Target, a Tsi6 family immunity protein from the Vibrio harveyi group: MTTKFMTEHQKLELISEALCFTNKRLSENCSDIKVYELVNMQLMYIKECLLDTTVPRNRLHDVNLGHIAITKLDSDIEYASILKKVYFVVSYMKRGLKVPLLDEDGNFID

Starting design, a 64-residue minibinder: QISESDKEVAKDQIRTLIRRYERSGSGNAVEAIAILFALLDLVDSVEDPSEWESILNKLRRLEQ

This is the structural model for those sequences.
């Protein structure tokens, strides 16, 4: 287990990447646009939590990006993978824990 | 009917697996932990027996 943790900048970079993918999917006239709209709203809330310490973090417990990635995005492997990484981050944040730092392949850094 | 006791057993199993993946640092750990945290939240809210079976099946696969 590593003793290194993600910085706030690293968390923001991941959220920004996820927002970019979400906006791309929204622009593509996908058949279930409401799923991507819901994801977009949740990603914006997470971003606000990272940028502004006065934003209440209790709503992080309502974030269900992991459930969406598992049940609704089976055919969009790249997007589901990004959302799983986001949900990994959120899951530590909502528990008041530091987020383990990962390498580019998703392994814990020794 | 899904008992509260069965839910607590499943949550404890999920938490144990999360700790194992956190210690191992294997290349699958991020995806596995994300799935396990998602299952943890789903167990807490689940009411549908078929959804419950799906959760248990996913958990069983991760225990392997």
């Amino acid at each position: 287990m590593t003793t290194k943790f993600m910085t706030e900048h690293q968390k923001l970079e991941l959220i920004s990447e996820a927002l970019c993918f979400t906006n791309k999917r929204l622009s593509e006239n996908c058949s279930d646009i409401k799923v991507y709209e819901l994801v977009n709203m949740q990603l914006m809330y997470i971003k606000e939590c990272l940028l502004d310490t006065t934003v209440p973090r209790n709503r992080l417990h309502d974030v269900n990006l992991g459930h969406i990635a598992i049940t609704k995005l089976d055919s969009d492997i790249e997007y589901a993978s990004i959302l799983k990484k986001v949900y990994f981050v959120v899951s530590y944040m909502k528990r008041g824990l530091k987020v383990p730092l990962l390498d580019e392949d998703g392994n814990f850094i020794d | 009917q899904i008992s509260e006791s069965d839910k607590e057993v499943a949550k404890d199993q999920i938490r144990t697996l999360i700790r194992r993946y956190e210690r191992s640092g294997s290349g699958n750990a991020v995806e596995a932990i994300a799935i396990l945290f998602a299952l943890l939240d789903l167990v807490d809210s689940v009411e549908d027996p078929s959804e419950w079976e799906s959760i248990l099946n996913k958990l069983r696969r991760l225990e392997q």

The target site combines an aromatic patch (Tyr87, Phe88, Tyr92 and Phe108), the positively charged Lys84 and Lys94, and a loop around Gly106 and Asn107. The binder meets it mainly through helix 2 and the preceding loop. All structures and outcomes here are computed, with no experimental testing. Each mutation is made in the binder and compared with the reference, the best design so far.

## Trial 1

Q: What does E22Y do in helix 1?

A: It gives a predicted loss. Binder Glu22 hydrogen-bonds to target Tyr92, an interaction tyrosine may not reproduce, though the variant cannot be placed reliably.

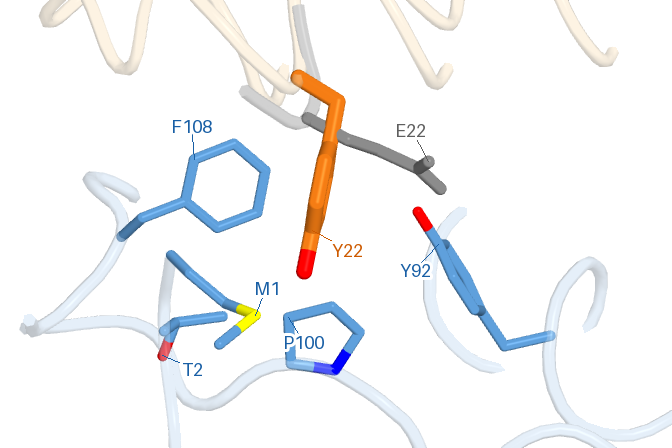
E22Y, with the old side chain gray, the new one orange and target residues, including Tyr92 and Phe108, blue. These views use one predicted model apiece and draw its polar contacts as dashes; some don't hold up in repeat predictions, and the text doesn't count them.

## Trial 2

Q: How does I35L fare in helix 2?

A: It ranks lower. The isoleucine only grazes target Ile70, and the variant's position is uncertain, so the contacts leave this unexplained.

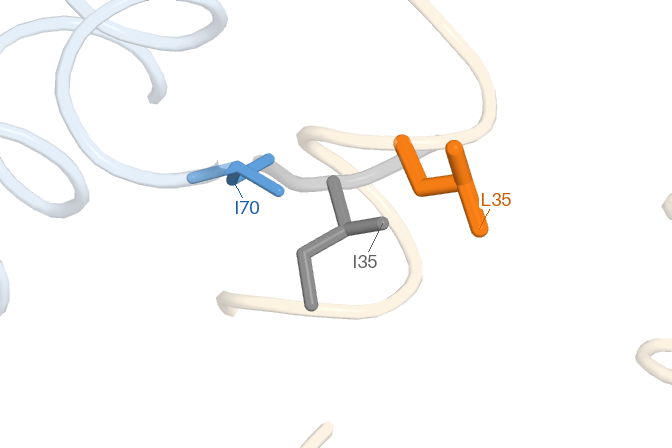
I35L beside target Ile70.

## Trial 3

Q: What follows from A29E in helix 2?

A: Predicted binding is reduced. Both side chains rest against target Phe108, so the cost may come from placing a negative charge beside a hydrophobic ring.

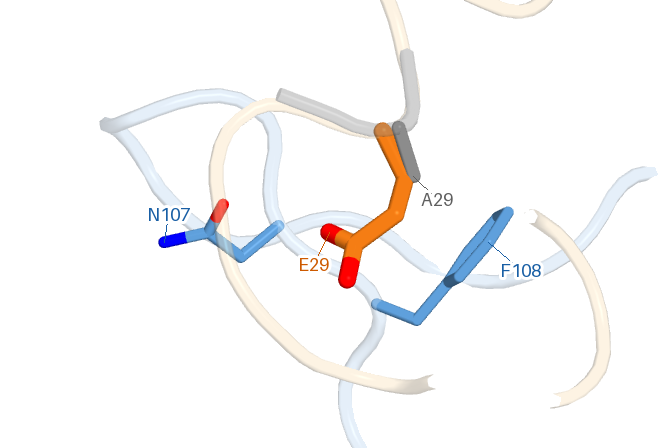
A29E near target Asn107 and Phe108.

## Trial 4

Q: How does I33Y affect helix 2's interface?

A: It is predicted to weaken binding. The isoleucine nestles against target Phe88 and Phe108. Tyrosine yields no dependable pose and may be too bulky for this space.

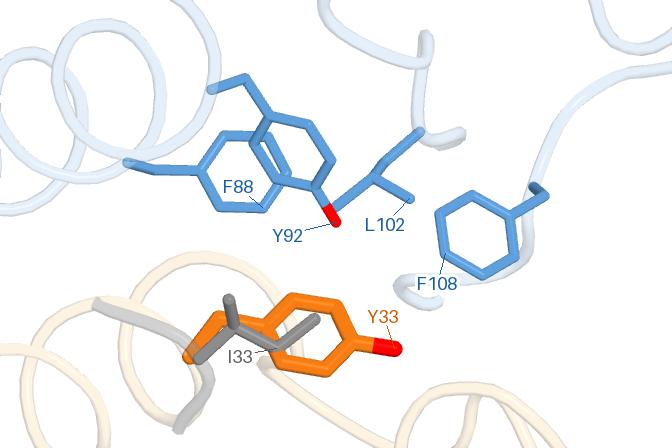
I33Y with target Phe88, Tyr92, Leu102 and Phe108.

## Trial 5

Q: What happens with A29V?

A: Predicted binding is essentially unchanged, and alanine stays. Valine keeps the contact with target Phe108, while binder Lys58 loses target Ile70. A small nonpolar group seems better tolerated here than glutamate.

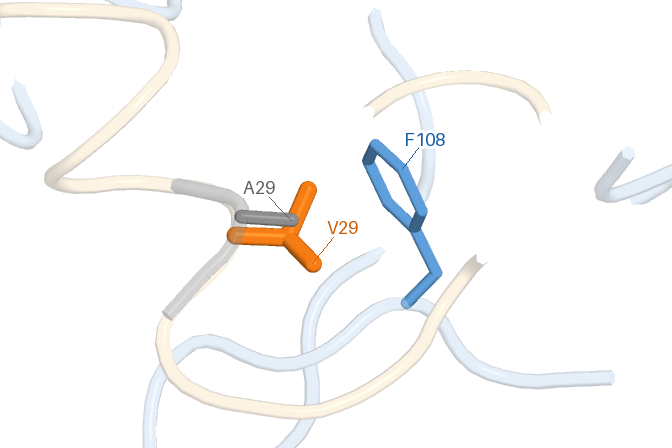
A29V beside target Phe108.

## Trial 6

Q: Where does F37I, in helix 2, rank?

A: It ranks lower than the reference. The phenylalanine lies against target Ser91, Tyr92 and Arg95. The shorter, branched isoleucine probably covers less of that surface, although its placement is unresolved.

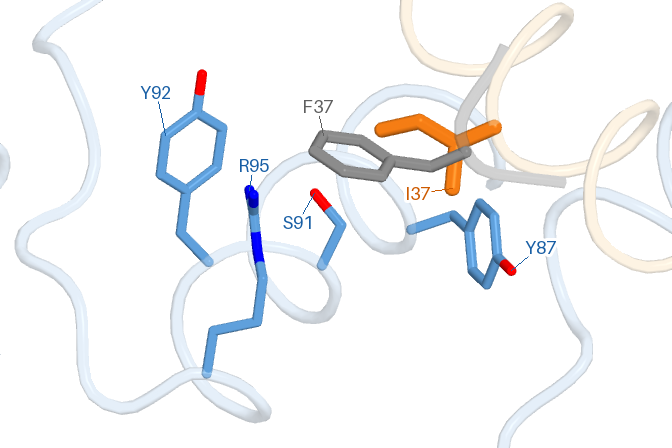
F37I with target Ser91, Tyr92 and Arg95.

## Trial 7

Q: What is the effect of E22W?

A: A large predicted loss results, with no trustworthy pose. Like tyrosine, tryptophan puts a big ring in place of the carboxylate that bonds to target Tyr92, possibly adding crowding to a lost bond.

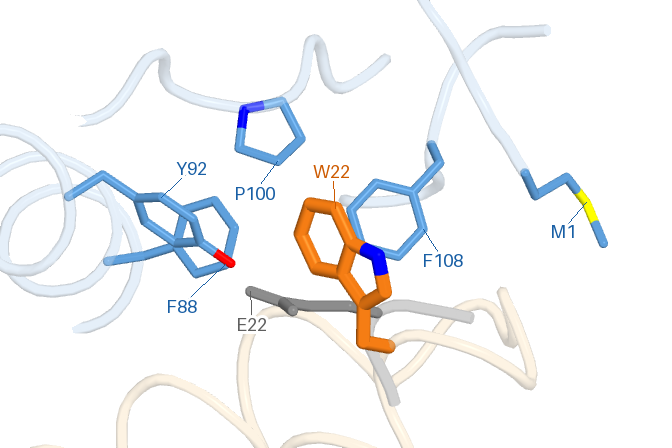
E22W near target Phe88, Tyr92 and Phe108.

## Trial 8

Q: How does E22L compare?

A: Predicted binding is reduced. Leucine trades the hydrogen bond to target Tyr92 for contact with target Phe108, while binder Ala38 and Lys58 lose target Tyr87 and Ile70, respectively. Hydrophobic contact apparently cannot replace glutamate's polar one.

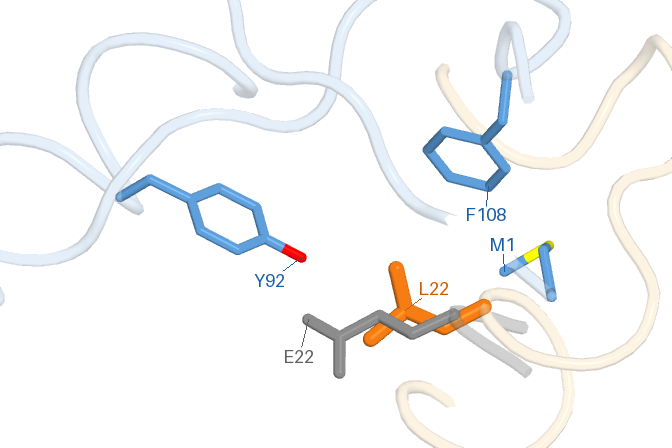
E22L with target Met1, Tyr92 and Phe108.

## Trial 9

Q: What does A34L do in helix 2?

A: It ranks far lower. Alanine's methyl group sits against target Lys84 and Phe88. The variant has no reliable placement, but leucine plausibly holds the helix away from the surface.

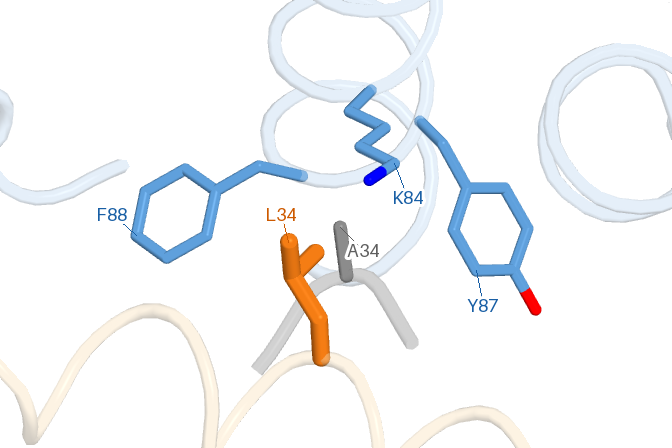
A34L with target Lys84, Tyr87 and Phe88.

## Trial 10

Q: How does I33D fare?

A: Predicted binding is sharply reduced, and the binding geometry is uncertain. Aspartate likely gives up isoleucine's hydrophobic contact with target Phe88 and Phe108, and a charge is costly to bury.

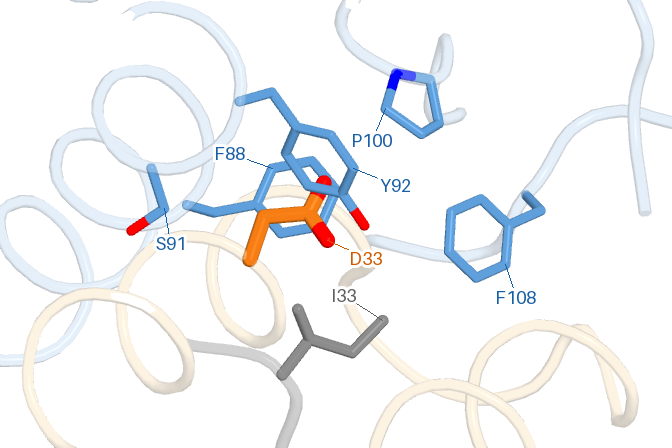
I33D overlaid on the earlier design's pose, near target Phe88 and Phe108.

## Trial 11

Q: What follows from D41E in helix 2?

A: Predicted binding is improved, and this design becomes the reference. Aspartate hydrogen-bonds to target Tyr87 and forms a salt bridge with target Lys94; glutamate keeps only the bridge. The contacts alone do not explain the gain, though the longer side chain may pair the charges with less strain.

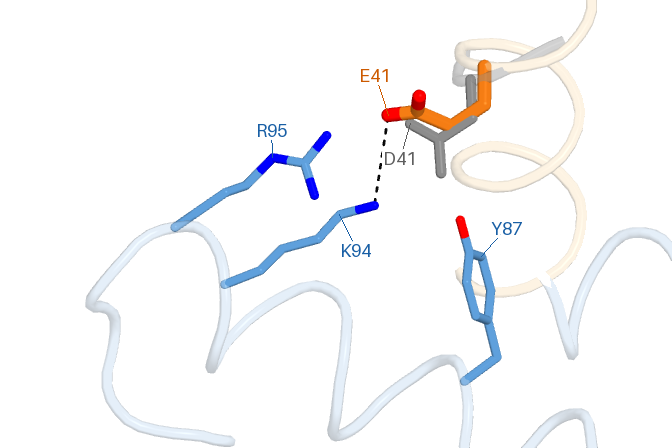
D41E with target Tyr87, Lys94 and Arg95.

## Trial 12

Q: What does G27P do in the loop?

A: It ranks about level, so glycine stays. Both residues merely brush target Asn107. Elsewhere, binder Glu31 exchanges its salt bridge with target Lys84 for packing and a hydrogen bond with target Ser81, perhaps an even trade.

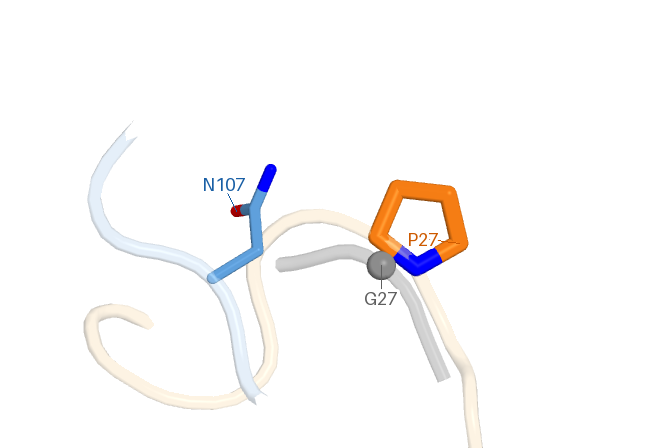
G27P beside target Asn107.

## Trial 13

Q: What happens with F37L?

A: The predicted loss is large, and no clear pose emerges. Since both leucine and isoleucine fall short, target Ser91, Tyr92 and Arg95 seem to favor phenylalanine's broad, flat ring.

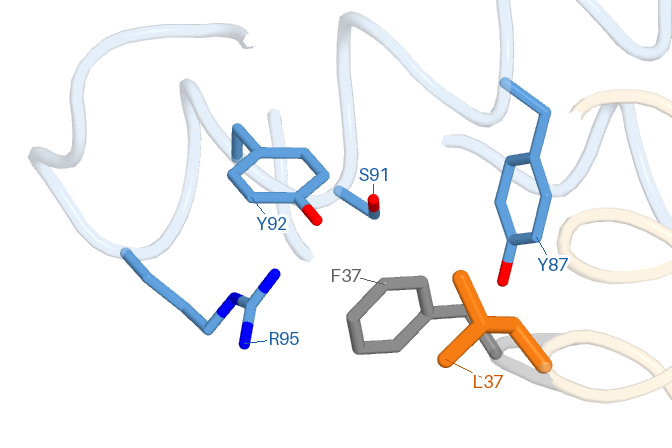
F37L near target Ser91, Tyr92 and Arg95.

## Trial 14

Q: Where does E31Y, in helix 2, rank?

A: It ranks much lower. Tyrosine hydrogen-bonds to target Ser81 and touches target Ser81, Lys84 and Lys85, while binder Leu42 gains target Ile70. Glutamate's salt bridge to Lys84 disappears. G27P also loses that bridge without penalty, so the cause may be the removal of negative charge near these lysines, or the ring's bulk.

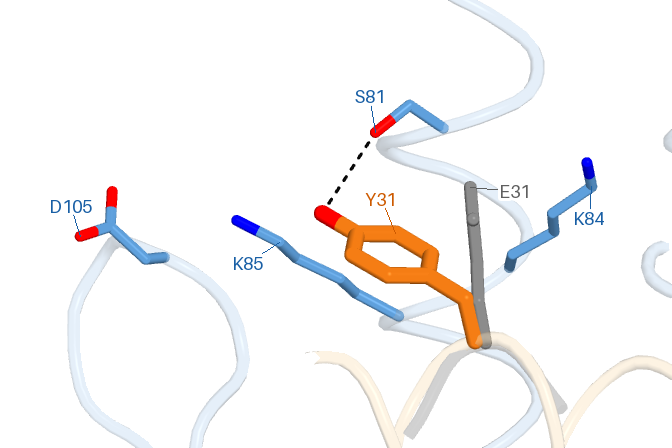
E31Y with target Ser81, Lys84 and Lys85.

## Trial 15

Q: What is the effect of I33F?

A: It is predicted to weaken binding greatly, leaving the pose in doubt. Together with I33Y and I33D, this suggests that target Phe88 and Phe108 favor isoleucine's shape as well as its hydrophobicity.

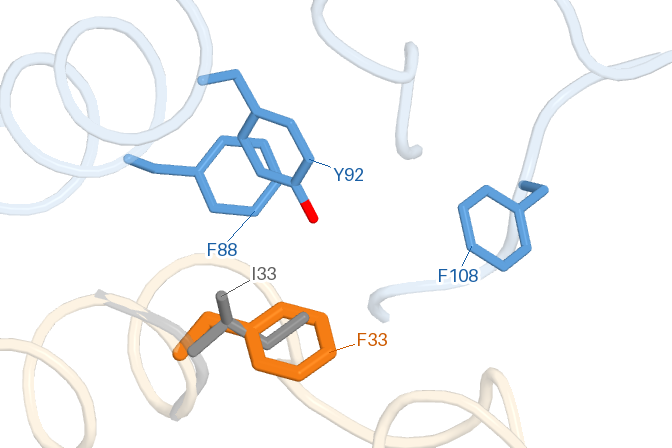
I33F with target Phe88, Tyr92 and Phe108.

## Trial 16

Q: How does L39I fare in helix 2?

A: Predicted binding is about the same, and leucine stays. It only skims target Ile70 and isoleucine makes no consistent contact, so little seems to be at stake.

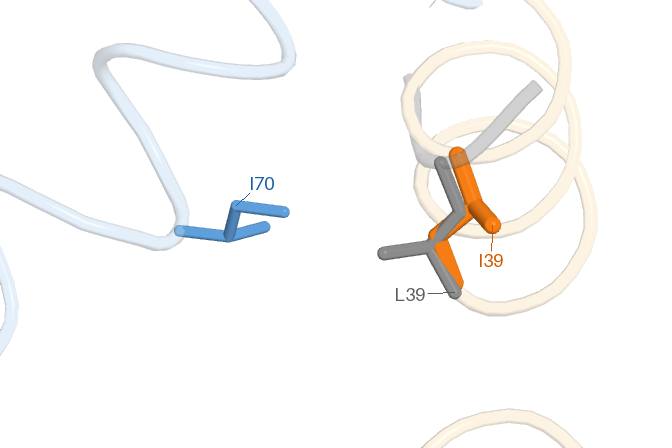
L39I near target Ile70.

## Trial 17

Q: What does V30A do in helix 2?

A: It brings a large predicted gain and joins D41E in the reference. Alanine drops valine's contact with target Lys85, keeps target Phe88, Leu102 and Gly106, and adds a backbone-to-backbone hydrogen bond with Gly106. Binder Gly25 gains a similar bond with target Phe108, and binder Ala34 and Leu39 now meet target Tyr87 and Ile70, respectively. The smaller side chain probably lets the binder settle closer.

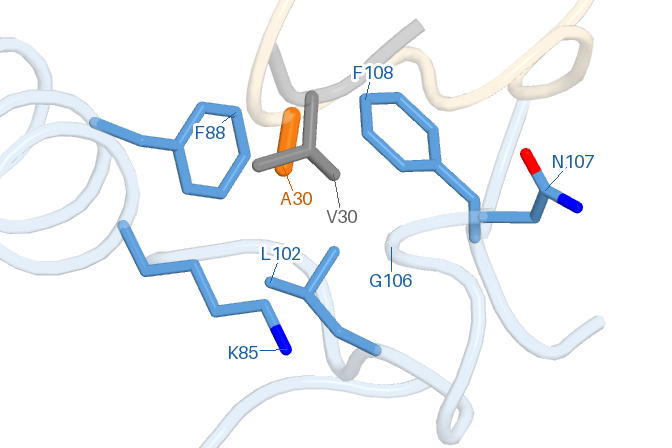
V30A with target Lys85, Phe88, Leu102 and Gly106.

## Trial 18

Q: What follows from G27Y?

A: Predicted binding is greatly reduced. In this reference, glycine's backbone hydrogen-bonds to target Asn107. Tyrosine scarcely reaches that residue, and binder Gly25 loses its bond to target Phe108. The large side chain may distort the loop.

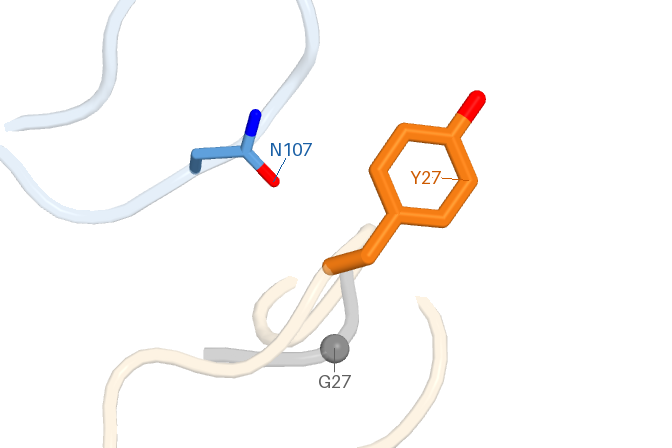
G27Y beside target Asn107.

## Trial 19

Q: How does A30L compare?

A: It ranks far lower. Leucine touches target Lys85, Phe88 and Leu102 but loses alanine's packing and hydrogen bond with target Gly106. Binder Asn28, Ile33 and Ala34 also lose their respective contacts with target Asn107, Phe108 and Tyr87. As with valine, bulk appears to prop the surfaces apart.

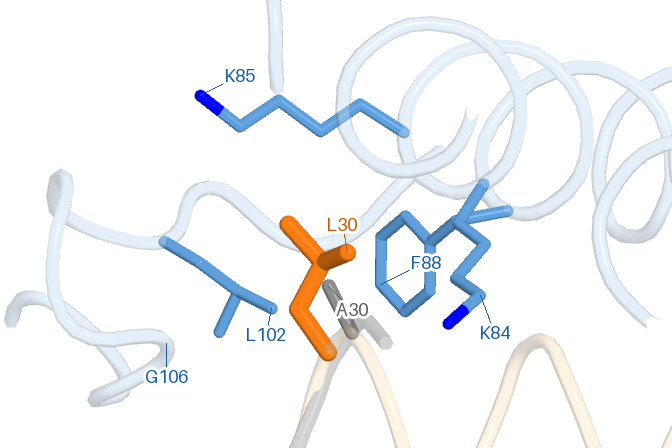
A30L with target Lys85, Phe88, Leu102 and Gly106.

## What the predictions favor

The best design, D41E/V30A, ranks far higher than the start: QISESDKEVAKDQIRTLIRRYERSGSGNAAEAIAILFALLELVDSVEDPSEWESILNKLRRLEQ

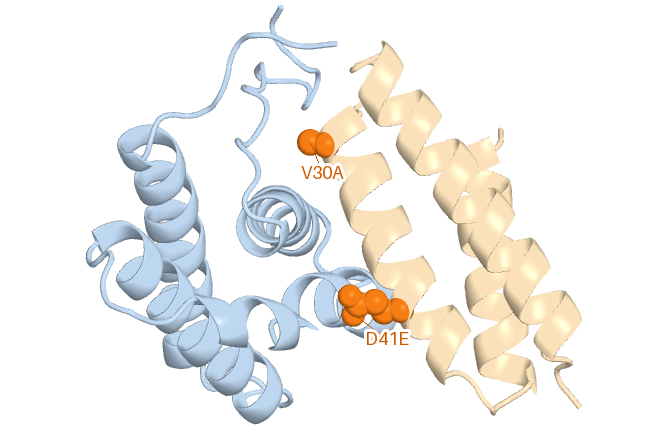
The final complex, with the target pale blue, the binder pale orange and the D41E/V30A side chains as orange spheres.

The predictions favor a binder whose helix 2 lies close to the target's aromatic patch. Alanine at binder positions 30 and 34 appears to allow this, with the backbone of binder residues 25 and 27 to 30 hydrogen-bonding to target residues 106 to 108. Binder Ile33 supplies a branched hydrophobic group against target Phe88 and Phe108, and binder Phe37 a ring against target Ser91 and Arg95.

Around this core, glutamate is favored at binder positions 22, 31 and 41, facing target Tyr92, Lys84 and Lys94, respectively. In the final model, binder Glu41 also hydrogen-bonds to target His67.

In the binder, the predictions argue against added bulk at 30 or 34, tyrosine at 27 or 31, negative charge at 29 or 33, rings at 33, hydrophobic replacements at 22, leucine at 35 and aliphatic side chains at 37.